# Fitting a nanobody to an AIG2-like domain

A surface that mixes small hydrophobic side chains, tyrosine rings, carboxylates and exposed backbone asks a binder to pack closely without burying polar groups unpaired. Here that surface belonged to a gamma-glutamylcyclotransferase AIG2-like domain-containing protein from Actinomycetes, and the binder was a nanobody. All structures and changes in binding were computed, and none was measured.

Target: MSELLFSYGTLRQSGVQQALFGRAVPTVADVLPGYRVDVVVITDPEVIAQSGSDRHPILRRGADGDAVDGACLELTPDELAAADAYEVDDYVRVAVTLGSGRNAWVYVAGEDAA

Starting nanobody: QGQLVESGGGLVQPGGSLRLSCADAGDLSLYPLAAWYRQAPGKERELVARIVGESNILYADFVKGRFTISRDNAKSTLYLQMNSLKPEDTAMYYCARIGPPPTGPEYWGQGTRVTVSA

Structure prediction before any mutation:
Amino acid sequence: MSELLFSYGTLRQSGVQQALFGRAVPTVADVLPGYRVDVVVITDPEVIAQSGSDRHPILRRGADGDAVDGACLELTPDELAAADAYEVDDYVRVAVTLGSGRNAWVYVAGEDAA
Amino acid sequence: QGQLVESGGGLVQPGGSLRLSCADAGDLSLYPLAAWYRQAPGKERELVARIVGESNILYADFVKGRFTISRDNAKSTLYLQMNSLKPEDTAMYYCARIGPPPTGPEYWGQGTRVTVSA
Repeated sequence: MSELLFSYGTLRQSGVQQALFGRAVPTVADVLPGYRVDVVVITDPEVIAQSGSDRHPILRRGADGDAVDGACLELTPDELAAADAYEVDDYVRVAVTLGSGRNAWVYVAGEDAA
Repeated sequence: QGQLVESGGGLVQPGGSLRLSCADAGDLSLYPLAAWYRQAPGKERELVARIVGESNILYADFVKGRFTISRDNAKSTLYLQMNSLKPEDTAMYYCARIGPPPTGPEYWGQGTRVTVSA
């Protein structure tokens, strides 16, 4: 009863995990081939205030040689739902195959989910 | 200006109830993750409950159905209803908010003291 989530961002941080999941979640390094991380510069002051940054990483499909380093978290269905709620306004969750061969979820920008 | 101010603490007998409030001079509805933490003397700060959005709630195991977290976005206020209080609940209670990805900073209030004793 667990779901595998690949994270290249804040879900790897201990403080976020403790607040969101109530526990530290062990991470296992992995790679997402065929994607790259772009940085979007945000100008909306309201969004900057919410996130604490005017620079937001975003996962986009890349070339065949591109890859994104990250880590896998093994989450319960309830924990995955909490992650969805935390990310839902900016990202959608899609299924991918990681460099290890493992199948996992990853959050991508909503326009890139189609 | 996005200062968090906790209130509602006090001295209460075992079995009693308190309702903690956390007022945010900013707009609490802009922060998807809001939480209550507590810290007893000599112990580390620990999560009591958190709410993501309006309805995704997690309670620490020690809560065991006794506390209820809620938020009122119209009043920019986070609440913790504490029932069936025990001496072990004696602590300083803090509210916190965590901004959305990529990484929002944690913001903490100054806390409100809860003392449960006969």

Numbering is sequential along each chain and follows no antibody scheme. Initially, the binder's CDR1 loop lay against target Ala19, Leu20, Glu46, Gln50 and Tyr86. CDR2 met the target helices around Ala19 and Ala85, while the proline-rich CDR3 reached target Thr10, Gln50, His56, Pro57 and Tyr86.

## Step 1: aspartate in place of Pro100

What aspartate in place of Pro100 produced was far weaker predicted binding. This CDR3 proline had rested against target Gln50. The variant could not be placed reliably, so a penalty for burying charge is only a possible explanation.

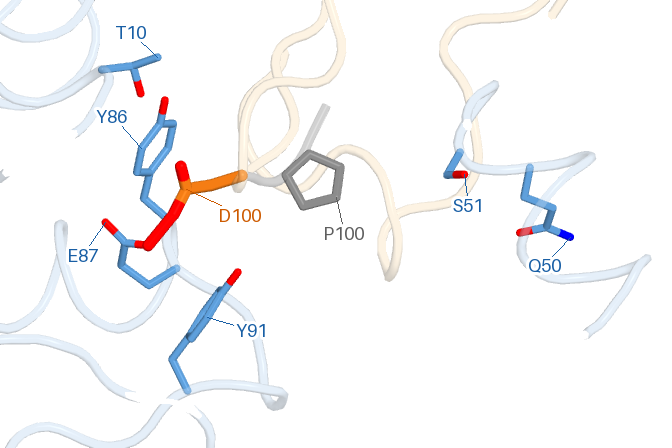
Aspartate (orange) in place of Pro100 (gray), with target residues including Gln50, Tyr86 and Glu87 in blue. In every panel, a dashed line is a polar contact in that particular model; only those that persist from model to model count as bonds in the text.

## Step 2: tyrosine in place of Arg50

With tyrosine in place of Arg50, predicted affinity fell steeply. The CDR2 arginine had hydrogen-bonded to the backbone of target Ala19 and Leu20. Tyrosine probably could not replace its flexible array of donors, although the variant's position remained uncertain.

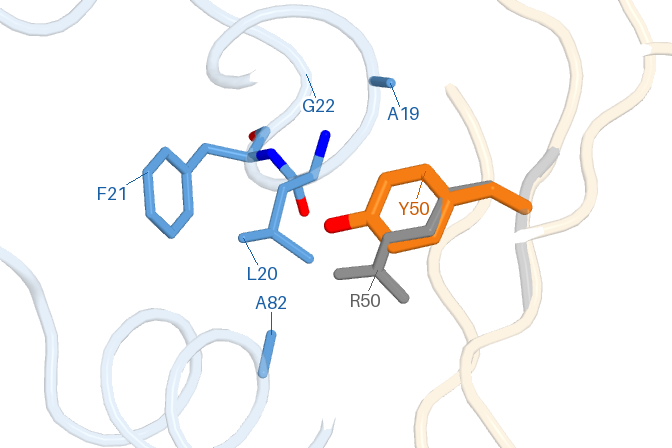
Tyrosine in place of Arg50, laid onto the earlier pose beside target Ala19, Leu20 and Phe21.

## Step 3: lysine in place of Pro32

Computed affinity with lysine in place of Pro32 stood above that of the starting design. The CDR1 lysine kept proline's contact with target Tyr86 and reached target Asp89 to form a salt bridge, a plausible source of the gain. This variant became the working design.

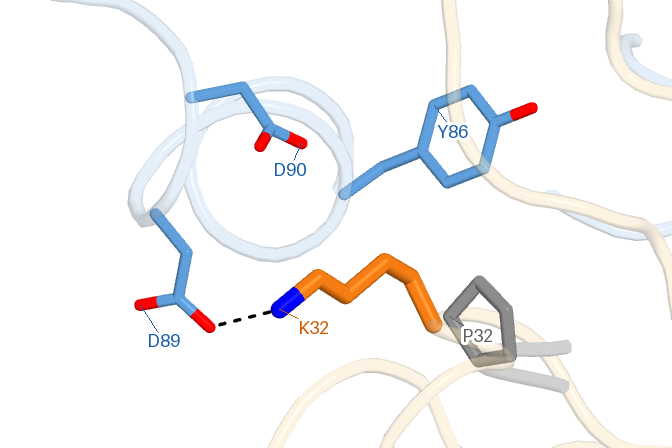
Lysine in place of Pro32, with target Tyr86, Asp89 and Asp90.

## Step 4: arginine in place of Pro102

The variant with arginine in place of Pro102 underperformed the working design in modelled binding. This CDR3 arginine formed a salt bridge with target Glu87 but left target His56, and binder Thr103 lost hydrogen bonds to target Gln13 and Ser51. The losses apparently outweighed the new charge pair.

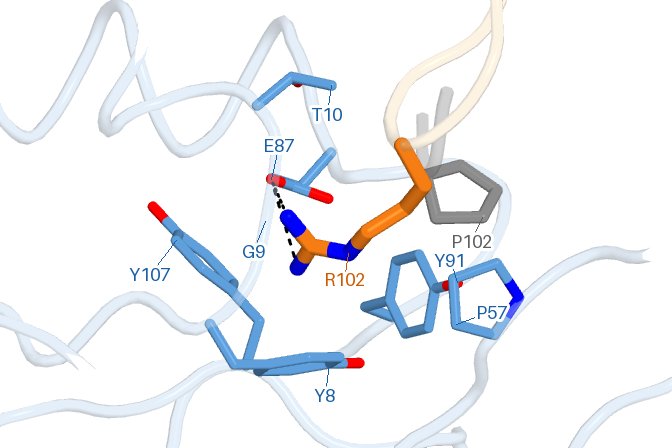
Arginine in place of Pro102, with target Thr10, Pro57, Glu87 and Tyr91.

## Step 5: histidine, valine and glutamine in place of Lys32, Gly53 and Glu106

Once these edits were made, the binder was expected to grip about as tightly as the working design, which was retained. His32 exchanged the salt bridge for a hydrogen bond to the backbone of target Tyr86. Val53 in CDR2 only grazed target Ala85, and Gln106 in CDR3 stayed peripheral. Individual effects could not be separated.

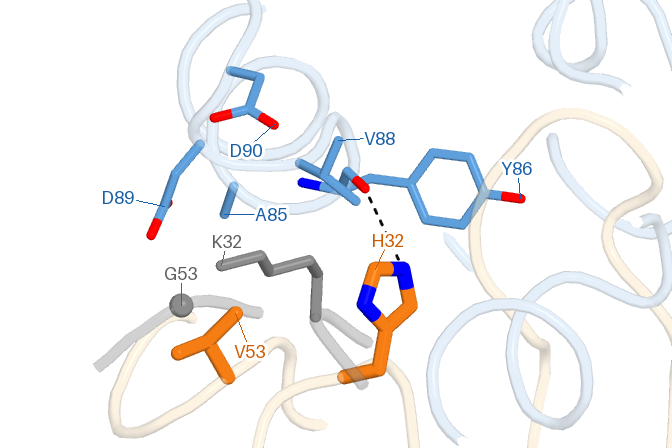
Histidine in place of Lys32 and valine in place of Gly53, with target Ala85, Tyr86 and Asp89.

## Step 6: methionine, leucine and serine in place of Leu33, Pro101 and Pro105

Together these edits produced weaker predicted binding. Met33 kept leucine's partners in CDR1. In CDR3, Leu101 traded target Tyr86 for Thr10, and Ser105 replaced packing against target Ser51 with a hydrogen bond to its backbone. No single edit could be blamed.

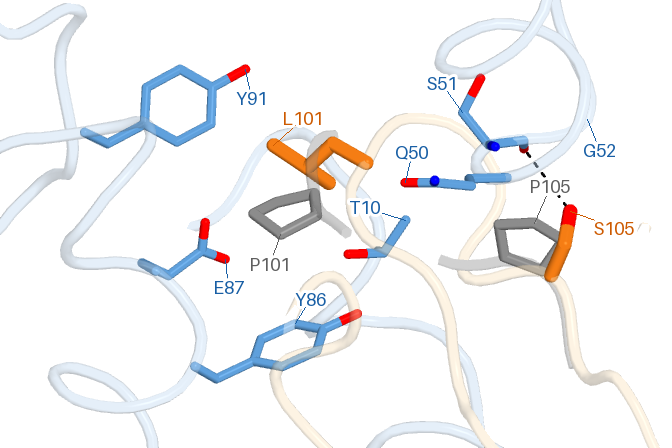
Leucine in place of Pro101 and serine in place of Pro105, with target Thr10, Ser51 and Tyr86.

## Step 7: threonine in place of Pro105

With threonine in place of Pro105, predicted affinity climbed, and the edit was kept. The CDR3 proline had touched target Ser51, whereas threonine had no stable partner. Binder Thr103 gained contact with target Gly52, but the contacts did not clearly explain the improvement.

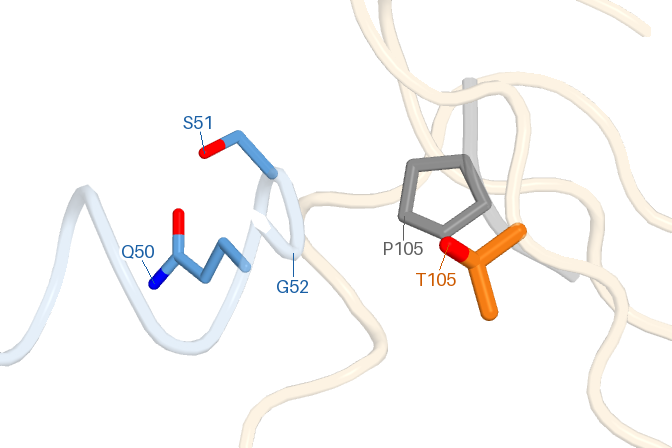
Threonine in place of Pro105, with target Gln50, Ser51 and Gly52.

## Step 8: glutamine in place of Pro100

Computed affinity with glutamine in place of Pro100 stood level with that of the working design, so proline stayed. Glutamine preserved packing against target Gln50 and Ser51 and added hydrogen bonds to the target backbone at Gln50 and Tyr86. Such bonds may merely have repaid the cost of displacing water.

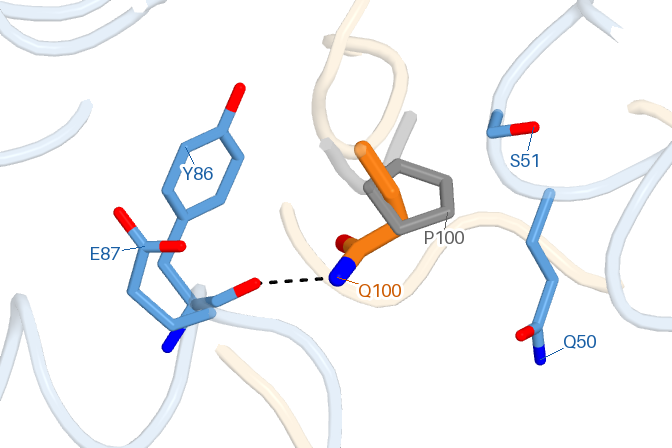
Glutamine in place of Pro100, with target Gln50, Ser51 and Tyr86.

## Step 9: tyrosine in place of Pro101

Modelled binding with tyrosine in place of Pro101 paralleled that of the working design. Proline had leaned on target Tyr86, while the larger ring lay among target Tyr8, Gly9, Thr10, Pro57 and Tyr91. The broader contact brought no evident advantage, and the edit was set aside.

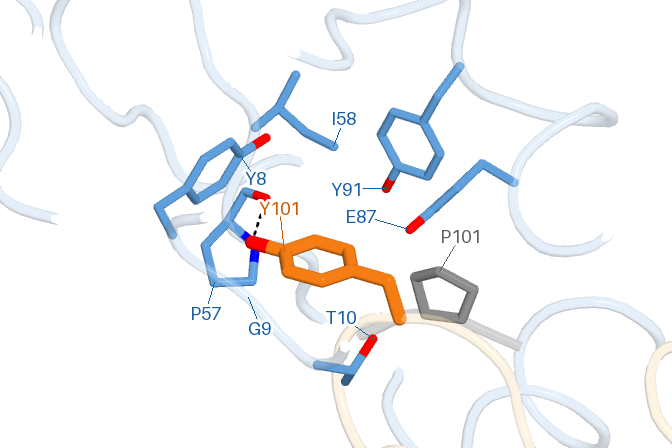
Tyrosine in place of Pro101, with target Tyr8, Thr10, Pro57 and Tyr91.

## Step 10: leucine, serine and threonine in place of Pro100, Pro102 and Gly104

Once these CDR3 edits were made, the binder was expected to grip far more loosely than the working design. Leu100 lost target Gln50, Ser102 lost target His56, and Thr104 found no lasting partner. Replacing two prolines and a glycine together may have disturbed the loop's shape.

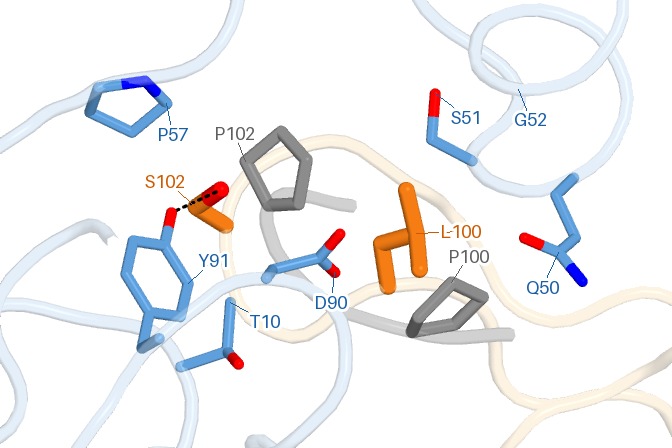
Serine in place of Pro102 and leucine in place of Pro100, with target Gln50, Ser51 and Pro57.

## Step 11: leucine in place of Pro102

What leucine in place of Pro102 produced was much weaker predicted binding. It kept target Pro57 but exchanged His56 for Tyr91, and binder Thr103 lost its hydrogen bond to target Gln13. The resemblance to step 4 suggested that contact with target His56 mattered.

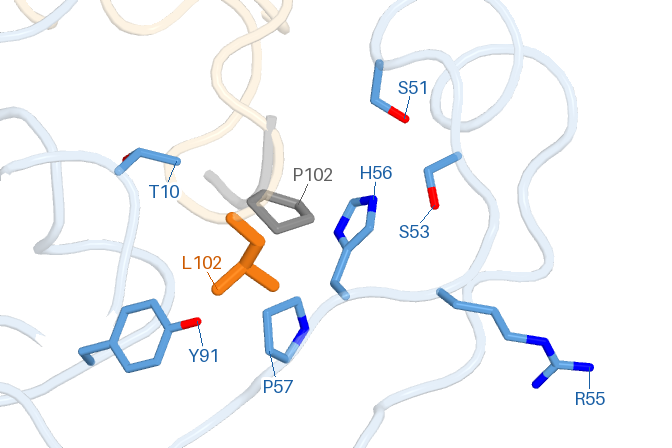
Leucine in place of Pro102, with target His56, Pro57 and Tyr91.

## Step 12: asparagine in place of Gly104

With asparagine in place of Gly104, predicted affinity dropped. Glycine had only brushed the surface. Asparagine hydrogen-bonded to target Thr10 and Tyr86, but binder Thr103 lost its bond to target Gln13 and CDR2 lost some packing. Accommodating a side chain here may have displaced other residues.

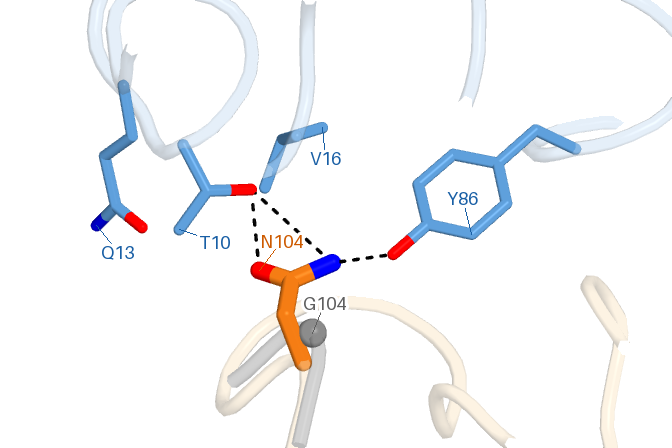
Asparagine in place of Gly104, with target Thr10, Gln13, Val16 and Tyr86.

## Step 13: tyrosine in place of Leu33

Computed affinity with tyrosine in place of Leu33 stood far below that of the working design. Leucine had nestled among target Ala19, Leu20 and Tyr86. Tyrosine lost the last of these and bonded to the backbone of target Ala19, while binder Arg50 lost its own bond there. The ring was probably too bulky for this hydrophobic patch.

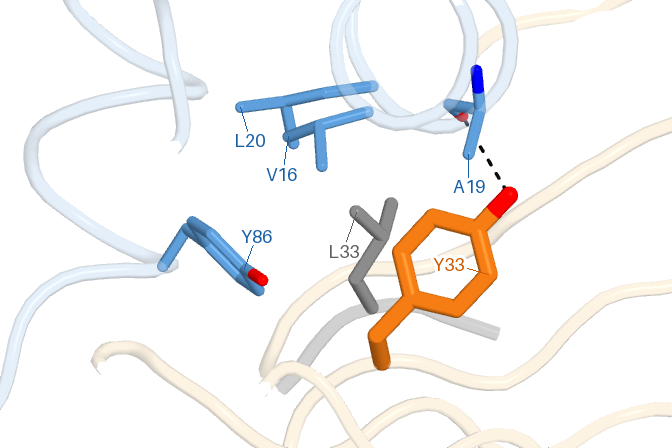
Tyrosine in place of Leu33, with target Ala19, Leu20 and Tyr86.

## Step 14: methionine in place of Pro101

The variant with methionine in place of Pro101 matched the working design in modelled binding and was not kept. Its flexible chain left target Tyr86 for Tyr8, Gly9, Thr10 and Pro57, apparently an even exchange.

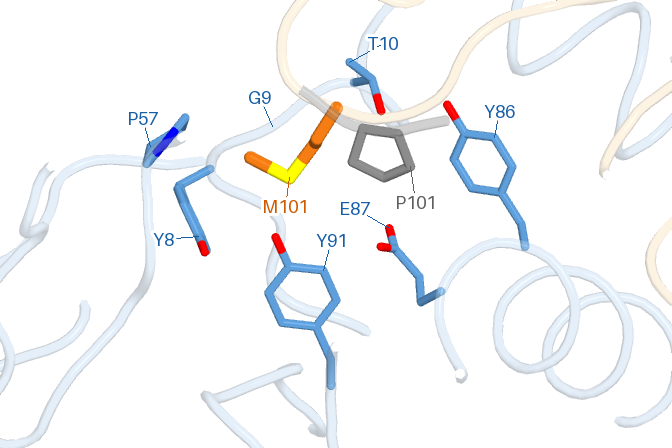
Methionine in place of Pro101, with target Tyr8, Gly9, Thr10 and Pro57.

## Step 15: arginine in place of Pro101

With arginine in place of Pro101, the binder was expected to hold on about as tightly as the working design. Instead of packing against target Tyr86, arginine hydrogen-bonded to target Tyr8 and formed a salt bridge with Glu87. Stripping water from the charges may have cancelled the benefit, and proline remained.

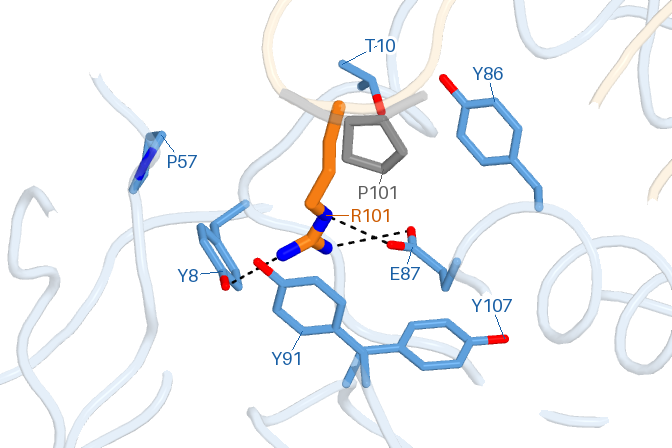
Arginine in place of Pro101, with target Tyr8, Glu87 and Tyr91.

## Step 16: tryptophan, glycine and arginine in place of Ile98, Pro100 and Pro102

These CDR3 edits produced tighter predicted binding, and all entered the working design. Trp98 kept isoleucine's contact with target Ala19. Gly100 gave up packing against target Gln50 and Ser51, and its backbone bonded to target Tyr86, as that of binder Gly99 had before. Arg102 retained target His56 and formed a salt bridge with Asp90.

In step 4, the same arginine had left target His56 and paired with Glu87. Glycine's flexibility may have allowed the new arrangement, but no variant isolated its contribution.

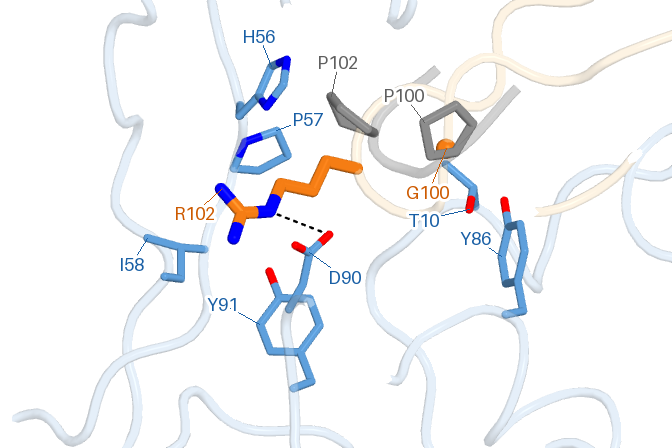
Arginine in place of Pro102 and glycine in place of Pro100, with target His56, Tyr86 and Asp90.

## Step 17: leucine in place of Pro101

With leucine in place of Pro101, predicted affinity declined. Proline had packed against target Tyr86 and Glu87, with its backbone bonded to target Thr10. Leucine instead met target Val47, Ser51 and His56. Binder Gly100 lost its hydrogen bond and Arg102 its salt bridge, suggesting that the loop had shifted.

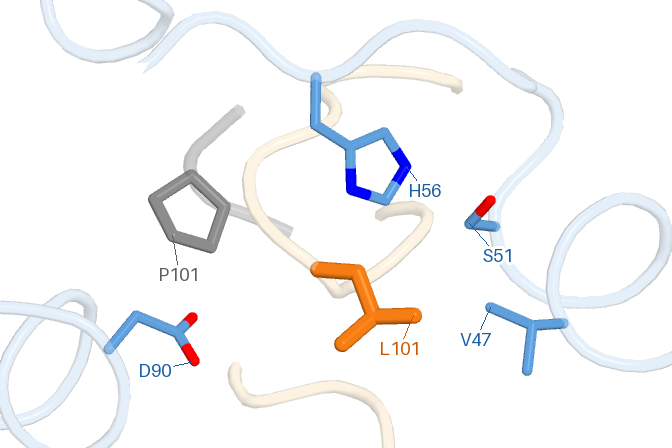
Leucine in place of Pro101, with the earlier binder laid onto the new pose beside target Val47, Ser51, His56 and Asp90.

## Step 18: glutamine in place of Arg97

Computed affinity with glutamine in place of Arg97 stood about level with that of the working design. Neither residue made lasting contact with the target from this position at the base of CDR3, and arginine was retained.

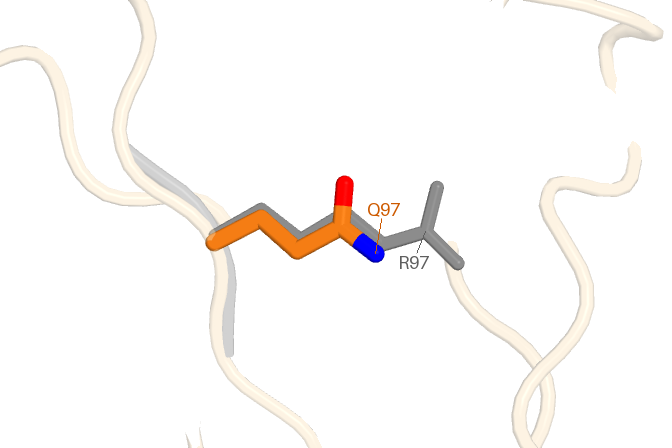
Glutamine in place of Arg97, with no target residue near enough to be drawn.

## The resulting design

The best design came from step 16, and its predicted binding was far better than that of the start. It carried Lys32, Trp98, Gly100, Arg102 and Thr105, and its interface was modelled with confidence.

Final nanobody: QGQLVESGGGLVQPGGSLRLSCADAGDLSLYKLAAWYRQAPGKERELVARIVGESNILYADFVKGRFTISRDNAKSTLYLQMNSLKPEDTAMYYCARWGGPRTGTEYWGQGTRVTVSA

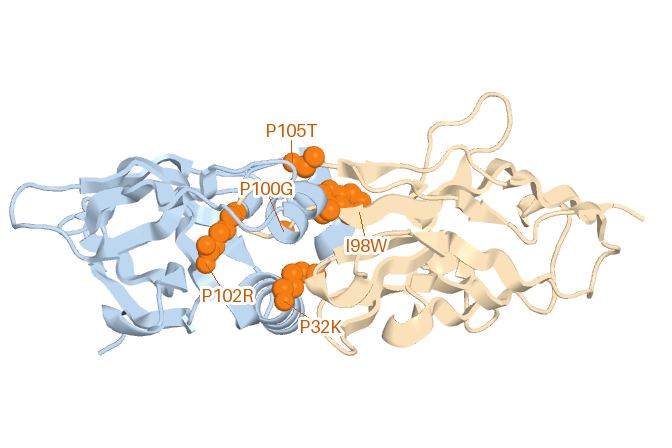
The final complex, with the target pale blue, the binder pale orange and side chains that differ from the start as orange spheres.

## What this target wants from a binder

The predictions favor leucine at binder position 33, against target Ala19, Leu20 and Tyr86, with arginine at 50 donating hydrogen bonds to the adjacent target backbone. They also favor lysine at 32, within reach of target Asp89, although histidine was tolerated alongside other edits.

In CDR3, they favor Trp98, Gly100 and Arg102 as a set, with the arginine meeting target His56 and Asp90, together with glycine at 104 and threonine at 105. Proline remains the preferred residue at 101: tyrosine, methionine and arginine only matched it in the earlier loop, and leucine did worse in the final one.

The predictions argue against tyrosine at binder positions 33 or 50, aspartate at 100, asparagine at 104, and replacements at 102 that abandon target His56. An added hydrogen bond or salt bridge is best judged by what the neighboring residues lose to make room for it.